The target is a response regulator receiver domain-containing protein from Dyadobacter. Its site is helical, combining nonpolar side chains with charged and amide groups.

Target sequence: MLTKAIEGAVIKSAPNIDRGLQILLQSPVDLVILDIGVPGGNTVETIQYLRNVQAEVKVLIHTGLPEKEFAAAYLIAGANGFVSKHAAFEDVLEACQTVLNNEKYISNSTRETIEGNTK

Starting nanobody (VHH) sequence: QVQLQESGGGLVQAGGSLRLSCAKSGRGFRIRLIGWFRQAPGKEREFVAAISWSDGDSNYADSVKGRFTILRDKGMNTAYLQMNSLEPEDTAVYYCAAYAYSLLLGRPENFWGQGTQVTVSS

Predicted structure:
């Protein structure tokens, strides 16, 4: 999917976290698109495992779960953004490019919640 | 604290075999992956193989596929690297690493062994 939109991109997929971590052990990865909200699937701990292997890897959450309810926990765990599972391909591409440019891809509401908690 | 101890290194002629062991000691950790890495003089450390502790799923660097096999024995708390058809280019210090979750700290923590020398003569 993303290979067609990002020239020169290499895309690998993993059915579970252990295979994903093995991919990271073999070579540098710029961005992980992490699917959450599936029973028995990825959690906030998944981000910790990824960062323990590659500390600077960018993580974009791709989910049907509501951002308002779940974003703070994943951002505290180190996620760089959220994008809806139902988003148009162009929005997913924008999210990837935003995160790779060291910016967060999150709603203004989420940003205010995170920054306000530091008061 | 987890401690990792490698053993089984040594001198071997080209075409020969060695089995490295990586024994884990310590409590309060849940191991997720064990990996083997190697570093030849003047080169960067490179990935050799990794194995999922729970299901045994494994992965290898292209340079060792078909020659090396990673194994684990949960009962003995030990991982192994079986190295067959050794070549002079396999000469390196071999390190095992554990990618674990610390129950005390509530977060992932990595551990490295001290390394064991493997020398392959032609």
């Amino acid at each position: 999917m993303l290979t067609k939109a990002i020239e020169g991109a290499v895309i690998k997929s993993a059915p579970n976290i252990d295979r994903g971590l093995q991919i990271l052990l073999q070579s540098p990865v710029d961005l992980v698109i992490l699917d959450i909200g599936v029973p028995g699937g990825n959690t906030v701990e998944t981000i910790q495992y990824l960062r323990n292997v590659q500390a600077e890897v960018k993580v974009l959450i791709h989910t049907g779960l509501p951002e308002k309810e779940f974003a703070a926990a994943y951002l505290i765990a180190g996620a760089n953004g959220f994008v809806s599972k139902h988003a148009a391909f162009e929005d997913v591409l924008e999210a990837c490019q935003t995160v790779l440019n060291n910016e967060k891809y999150i709603s203004n509401s989420t940003r205010e919640t995170i920054e306000g908690n530091t008061k | 604290q987890v401690q990792l101890q490698e053993s089984g290194g040594g001198l071997v002629q080209a075409g020969g075999s060695l089995r490295l062991s990586c024994a884990k000691s310590g409590r309060g950790f849940r191991i997720r992956l064990i990996g083997w890495f190697r570093q030849a003089p003047g080169k960067e450390r490179e990935f050799v193989a990794a194995i999922s502790w729970s299901d045994g799923d494994s992965n290898y660097a292209d340079s060792v596929k078909g020659r090396f096999t990673i194994l684990r024995d949960k009962g003995m708390n030990t991982a192994y690297l079986q190295m067959n058809s050794l070549e002079p280019e396999d000469t390196a210090v071999y390190y095992c690493a554990a990618y674990a979750y610390s129950l005390l700290l509530g977060r992932p923590e990595n551990f490295w062994g001290q390394g064991t020398q493997v020398t392959v003569s032609s």

Residues are numbered sequentially along each chain, not by an antibody scheme. All structures and binding effects described here are computed, not measured. Each trial mutates the parent, meaning the best binder so far.

At the start, the nanobody's CDR1 and CDR2 meet the target around Asp18, Arg19 and Gln22, while CDR3 reaches toward target Tyr49, Asn52 and Val53.

## Trial 1: positions 33 and 109

With tyrosine in place of Leu33 and serine in place of Glu109, the variant loses heavily to the parent on predicted affinity. Leu33, in CDR1, rests against target Asp18, Leu21 and Gln22, whereas Glu109, in CDR3, only grazes target Asn52. The variant has no reliable pose. An aromatic ring may crowd the leucine's space, but the two mutations cannot be separated.

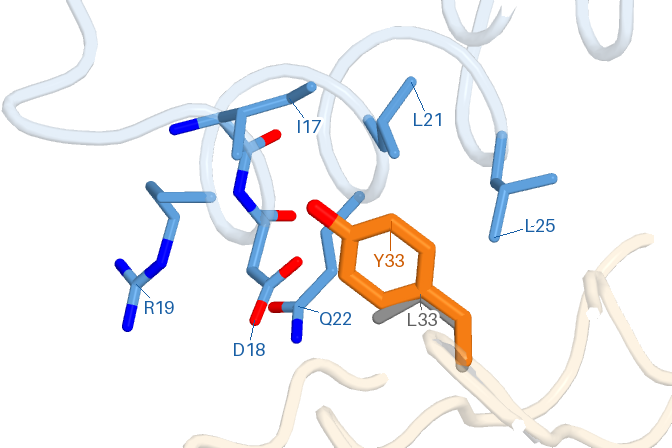
Tyrosine in place of Leu33, overlaid on the parent's pose near target Asp18, Leu21 and Gln22, with the old side chain gray, the new one orange and target residues blue. In every panel, a dashed line is a polar contact in that particular model; the text counts only contacts that most of the models share.

## Trial 2: positions 59 and 101

With tyrosine in place of Asn59 and methionine in place of Tyr101, the modelled hold on the target is about as firm as the parent's. Asn59, in CDR2, touches target Gln22 and hydrogen-bonds to Gln26, and Tyr101, in CDR3, lies against target Tyr49. The variant docks differently, with Tyr59 on target Ala72 and Met101 brushing target Glu115, so the tie says little about the original site. The parent stays.

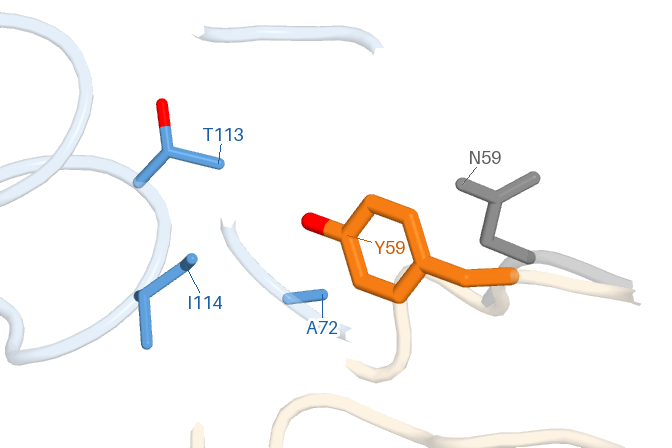
Tyrosine in place of Asn59 near target Ala72, Thr113 and Ile114, with the old binder overlaid on the new pose.

## Trial 3: positions 104 and 110

Valine in place of Leu104 and threonine in place of Asn110, both in CDR3, make the predicted interaction stronger. Neither residue at 104 contacts the target steadily. Asn110 hydrogen-bonds to both the backbone and side chain of target Asn52, while Thr110 keeps only the side-chain bond. The contacts do not explain the gain, though the β-branched residues might steady the loop. Both mutations pass into the new parent.

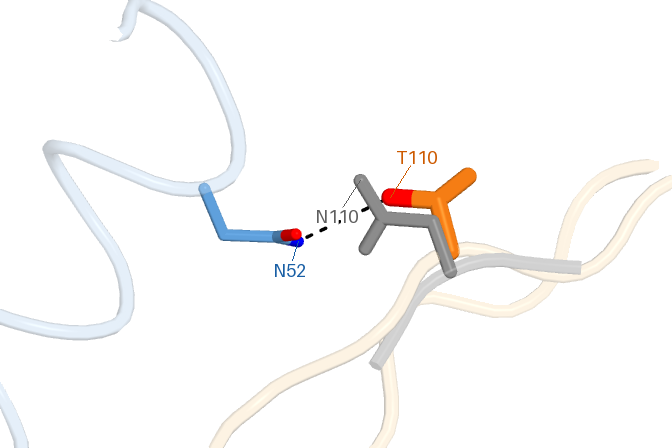
Threonine in place of Asn110, beside target Asn52.

## Trial 4: positions 50 and 55

Serine in place of Ala50 and serine in place of Asp55, both in CDR2, appear beneficial to predicted binding. Ala50 makes only glancing contact with target Gln22 and Leu25, but Ser50 packs against Gln22 and hydrogen-bonds to it. A hydroxyl offers that amide a partner with little added bulk.

Position 55 has no steady contact before or after, although Asp55 lies near target Asp18 in the starting design, so removing its charge may ease repulsion. Either mutation could contribute, and both are carried forward.

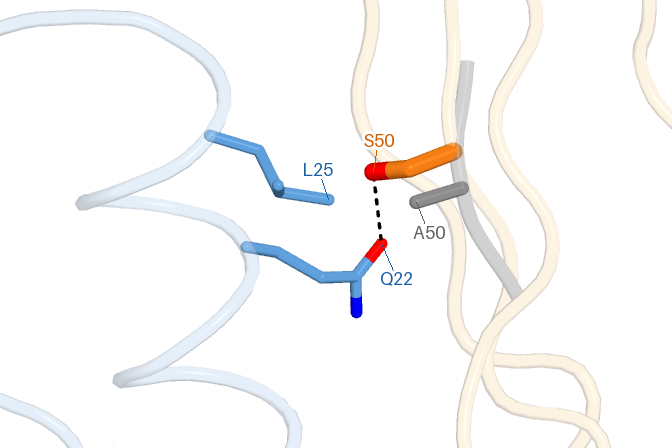
Serine in place of Ala50, beside target Gln22 and Leu25.

## Trial 5: positions 57 and 109

With tryptophan in place of Asp57 and asparagine in place of Glu109, the variant falls far behind the parent on computed affinity. Asp57, in CDR2, forms a salt bridge with target Arg19 and a backbone hydrogen bond to target Gln22. Trp57 keeps the backbone bond and leans on Arg19, but cannot pair with its charge. Position 109 remains peripheral, making the lost salt bridge the likelier cause.

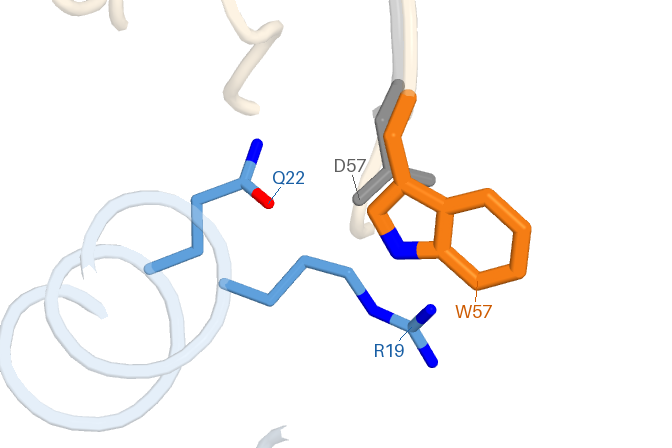
Tryptophan in place of Asp57, beside target Arg19 and Gln22.

## Trial 6: positions 59 and 110

Isoleucine in place of Asn59 and isoleucine in place of Thr110 leave the predicted hold much looser than the parent's. In this parent, Asn59 hydrogen-bonds to target Arg19 and Gln26, and Thr110 to target Asn52. The isoleucines touch the same residues but form none of these bonds, and binder Pro108 also loses its packing against Asn52. In this pose, nonpolar contact seems a poor substitute for hydrogen bonds to polar neighbors.

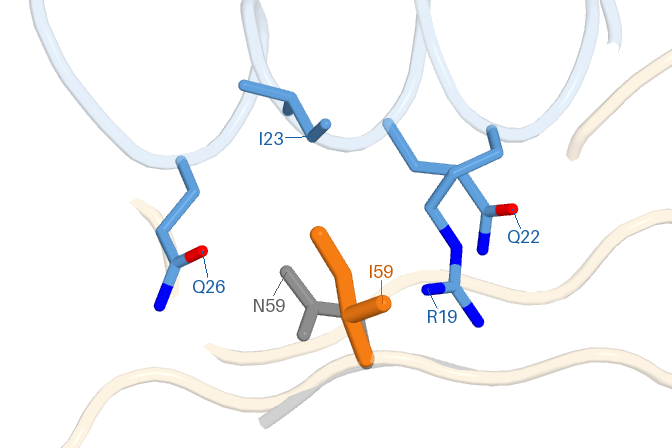
Isoleucine in place of Asn59, near target Arg19, Gln22 and Gln26.

## Trial 7: positions 57 and 99

Relative to the parent, glutamate in place of Asp57 and serine in place of Tyr99 make the modelled interaction far weaker. Glu57 keeps the backbone bond to target Gln22 but loses the salt bridge to Arg19, suggesting that length matters as well as charge. Tyr99, in CDR3, covers the nonpolar target residues Leu25 and Val53, whereas the small Ser99 merely skims target Tyr49. Binder Ser50 also stops packing against Gln22. Any of these losses could contribute.

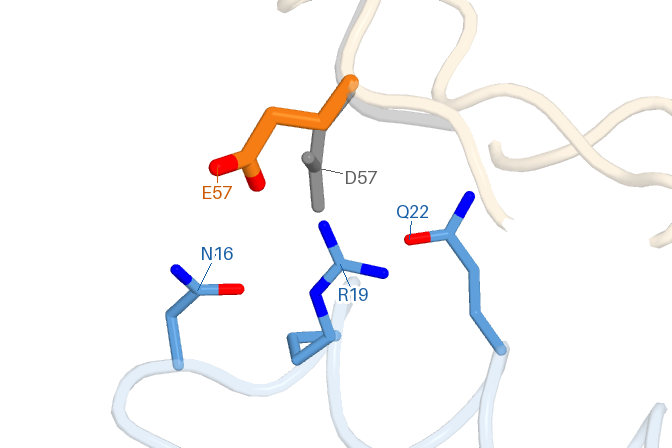
Glutamate in place of Asp57, near target Asn16, Arg19 and Gln22.

## Trial 8: positions 57 and 108

Asparagine in place of Asp57, together with methionine in place of Pro108, appears highly detrimental to computed binding. No dependable pose emerges. Asparagine has the shape of aspartate but lacks the charge that pairs with target Arg19. Pro108 sits against target Gln48, Tyr49 and Asn52, and a flexible methionine may lose both that fit and the proline's restraint on CDR3.

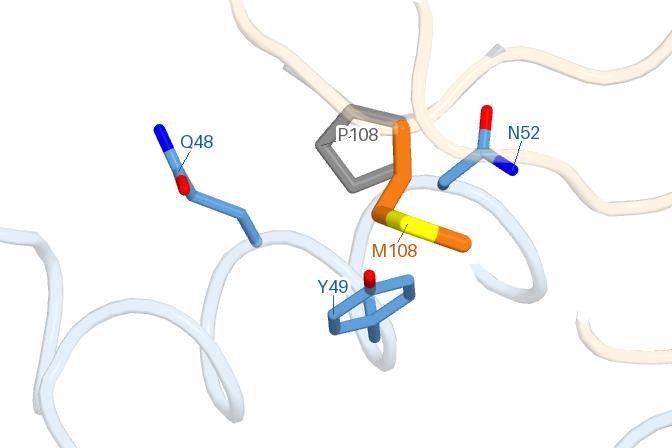
Methionine in place of Pro108, overlaid on the parent's pose near target Gln48, Tyr49 and Asn52.

## Trial 9: positions 50 and 109

With proline in place of Ser50 and asparagine in place of Glu109, the variant loses by a wide margin on predicted affinity. Its placement on the target is uncertain. Proline lacks the hydroxyl that bonds to target Gln22 and may distort the strand entering CDR2. Glu109 has little contact to lose, though its charge could still matter.

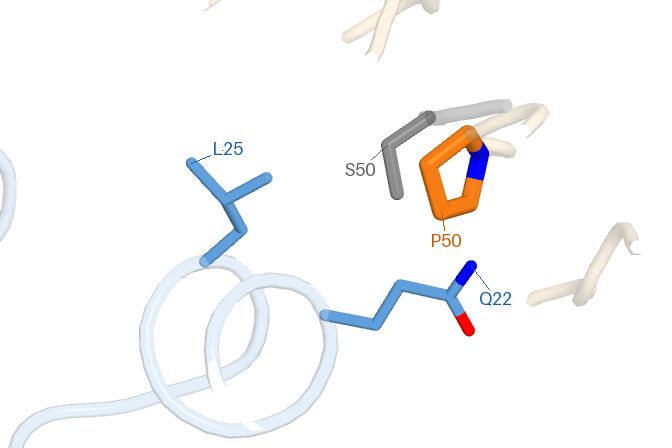
Proline in place of Ser50, near target Gln22 and Leu25.

## Trial 10: positions 33 and 50

Judged against the parent, tyrosine in place of Leu33 and asparagine in place of Ser50 give a far looser modelled hold. The pose is unresolved. Both original residues contact target Gln22, so enlarging them together may overfill the space around it, even though asparagine can form hydrogen bonds.

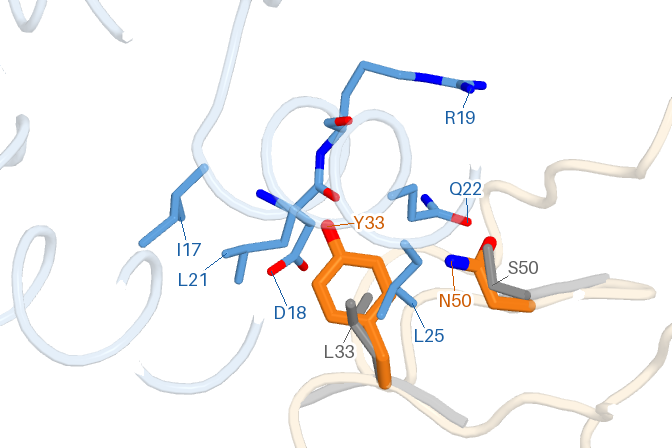
Tyrosine in place of Leu33 and asparagine in place of Ser50, overlaid on the parent's pose near target Asp18, Gln22 and Leu25.

## Trial 11: positions 57 and 109

Leucine in place of Asp57 and glutamine in place of Glu109 make the predicted interaction much weaker. There is no trustworthy pose, but leucine cannot form the salt bridge to target Arg19. Aromatic, longer acidic, amide and aliphatic replacements for Asp57 all accompany large losses. This points to a preference for aspartate, although each comes with a second mutation.

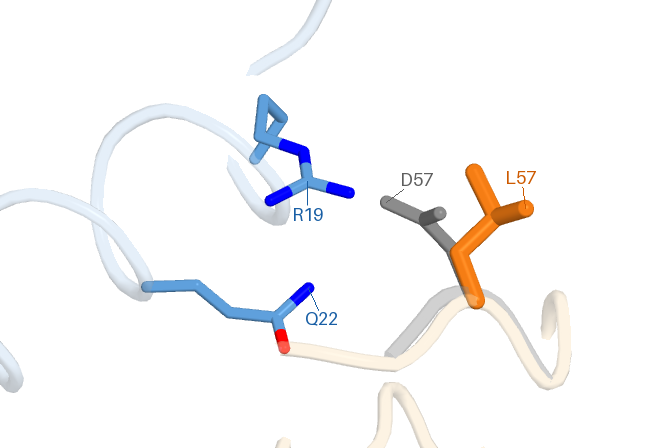
Leucine in place of Asp57, overlaid on the parent's pose near target Arg19 and Gln22.

## Trial 12: positions 52 and 99

Arginine in place of Ser52 and phenylalanine in place of Tyr99 appear very harmful to modelled binding. The variant finds no convincing pose. Binder Ser52, in CDR2, packs against target Asp18 and hydrogen-bonds to it. Arginine would complement that charge but may be too long for so close a contact. Phenylalanine retains the ring that covers target Leu25 and Val53, making it the milder change, though its effect is not isolated.

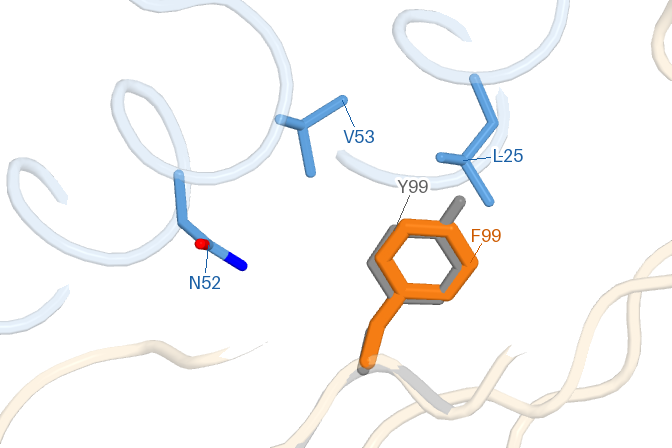
Phenylalanine in place of Tyr99, overlaid on the parent's pose near target Leu25, Asn52 and Val53.

## Trial 13: positions 33 and 51

With methionine in place of Leu33 and aspartate in place of Ile51, the variant trails the parent badly on computed affinity. Met33 keeps contact with target Leu21 and Gln22 but trades Asp18 for Leu25. Position 51, in CDR2, hardly touches target Gln22 in either form, yet neighboring Ser50 loses both its hydrogen bond and its packing there. Isoleucine at this position usually faces the nanobody's core, so a charge may unsettle the loop.

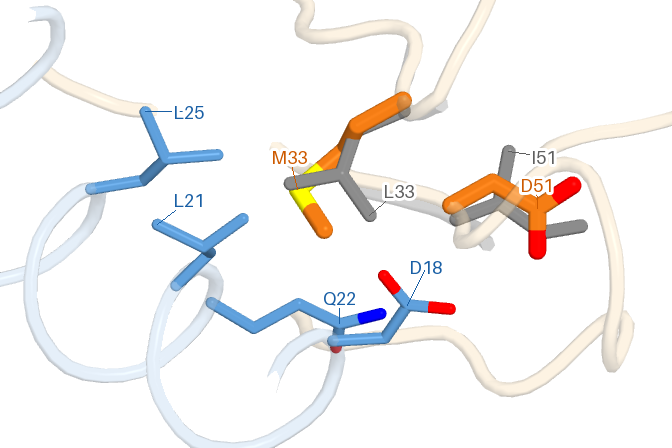
Methionine in place of Leu33 and aspartate in place of Ile51, near target Asp18, Leu21, Gln22 and Leu25.

## Trial 14: positions 33 and 50

With phenylalanine in place of Leu33 and arginine in place of Ser50, the expected hold is far looser than the parent's. No pose can be assigned with confidence. Phenylalanine is nonpolar like leucine but broader, and arginine is much longer than serine. Crowding around target Gln22 is again a plausible cause.

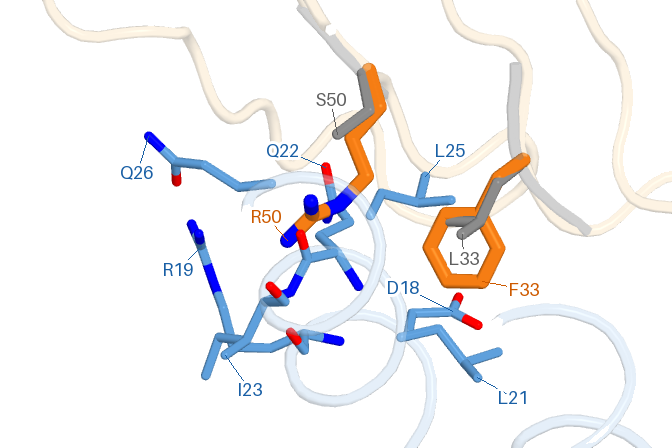
Phenylalanine in place of Leu33 and arginine in place of Ser50, overlaid on the parent's pose near target Leu21, Gln22 and Leu25.

## Trial 15: positions 33 and 50

Relative to the parent, histidine in place of Leu33 and tyrosine in place of Ser50 weaken the predicted interaction greatly. The docking is again uncertain. Histidine puts a polar ring where leucine meets target Leu21. Tyrosine has a hydroxyl, but probably holds it too far out to reproduce the serine's bond to target Gln22.

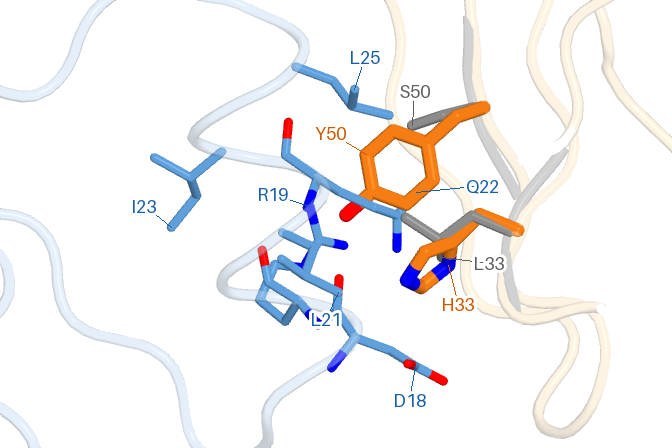
Histidine in place of Leu33 and tyrosine in place of Ser50, overlaid on the parent's pose near target Asp18, Leu21 and Gln22.

## Trial 16: positions 33 and 109

Valine in place of Leu33 and aspartate in place of Glu109 appear roughly inconsequential for computed binding. Val33 retains the leucine's contacts with target Asp18, Leu21 and Gln22, and Asp109 keeps both the charge and the slight contact with target Asn52. Binder Ile51 gains a backbone hydrogen bond to Gln22 without a net benefit. A smaller branched side chain thus seems tolerated at 33. The parent is retained.

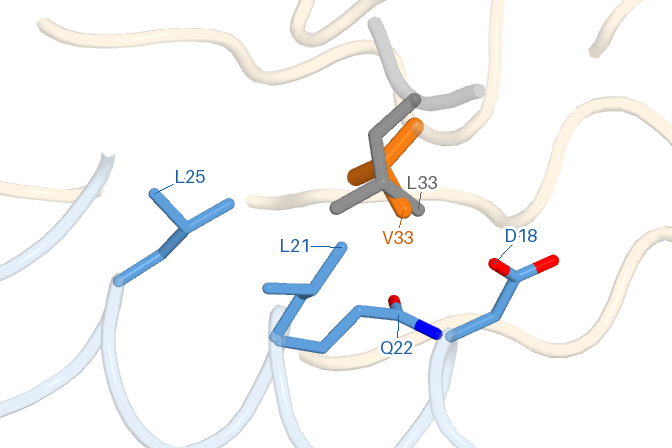
Valine in place of Leu33, near target Asp18, Leu21 and Gln22.

## Trial 17: positions 33 and 50

With phenylalanine in place of Leu33 and tryptophan in place of Ser50, the variant loses heavily on predicted affinity. It yields no credible pose. Two rigid aromatic groups replace the compact side chains that meet target Gln22, and they probably leave too little room for the target helix.

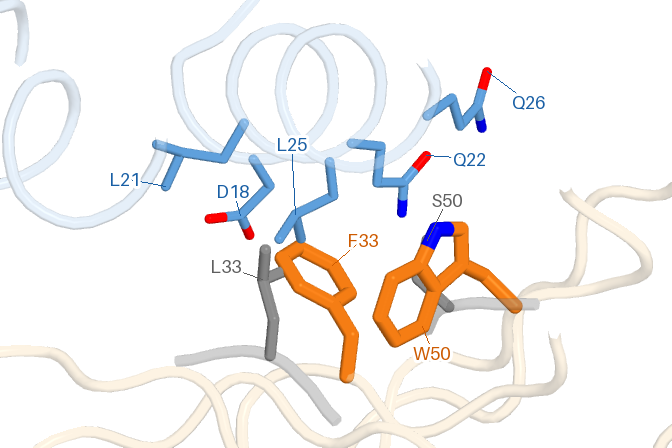
Phenylalanine in place of Leu33 and tryptophan in place of Ser50, near target Leu21, Gln22 and Leu25.

## The resulting design

The best design is the trial 4 variant, carrying Ser50, Ser55, Val104 and Thr110. It is predicted to bind far better than the starting nanobody, and its modelled interface is moderately confident.

Final sequence: QVQLQESGGGLVQAGGSLRLSCAKSGRGFRIRLIGWFRQAPGKEREFVASISWSSGDSNYADSVKGRFTILRDKGMNTAYLQMNSLEPEDTAVYYCAAYAYSLVLGRPETFWGQGTQVTVSS

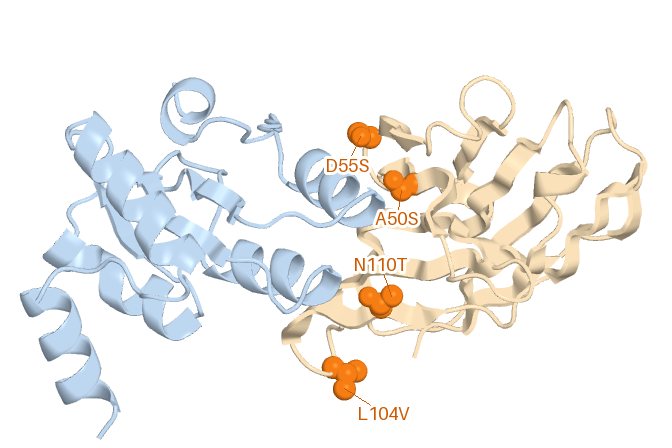
The final complex, with the target pale blue, the binder pale orange and side chains that differ from the start as orange spheres.

## What the predictions favor

Because the mutations come in pairs, preferences at single positions are inferences. The predictions favor compact binder residues around target Asp18, Leu21 and Gln22: leucine or valine at 33, serine at 50 to bond to Gln22, and serine at 52 to bond to Asp18. Binder Arg32 and Asp57 supply salt bridges to target Asp18 and Arg19 respectively. Binder Asn59 hydrogen-bonds to target Arg19 and Gln26, as do the backbones of Ser58 and Tyr60, respectively.

Nonpolar coverage comes from binder Phe47 and Tyr99 over target Leu25, with Tyr99 also reaching Val53, and from Pro108 against target Gln48, Tyr49 and Asn52. At binder position 110, a small polar side chain that bonds to target Asn52 is favored.

The predictions argue against rings at binder position 33, bulk or proline at 50, a charge at 51, a long side chain at 52, any tested replacement of Asp57, and isoleucines at 59 and 110 together. Keeping an acidic residue at 109 is also prudent, since every variant that neutralizes it does worse.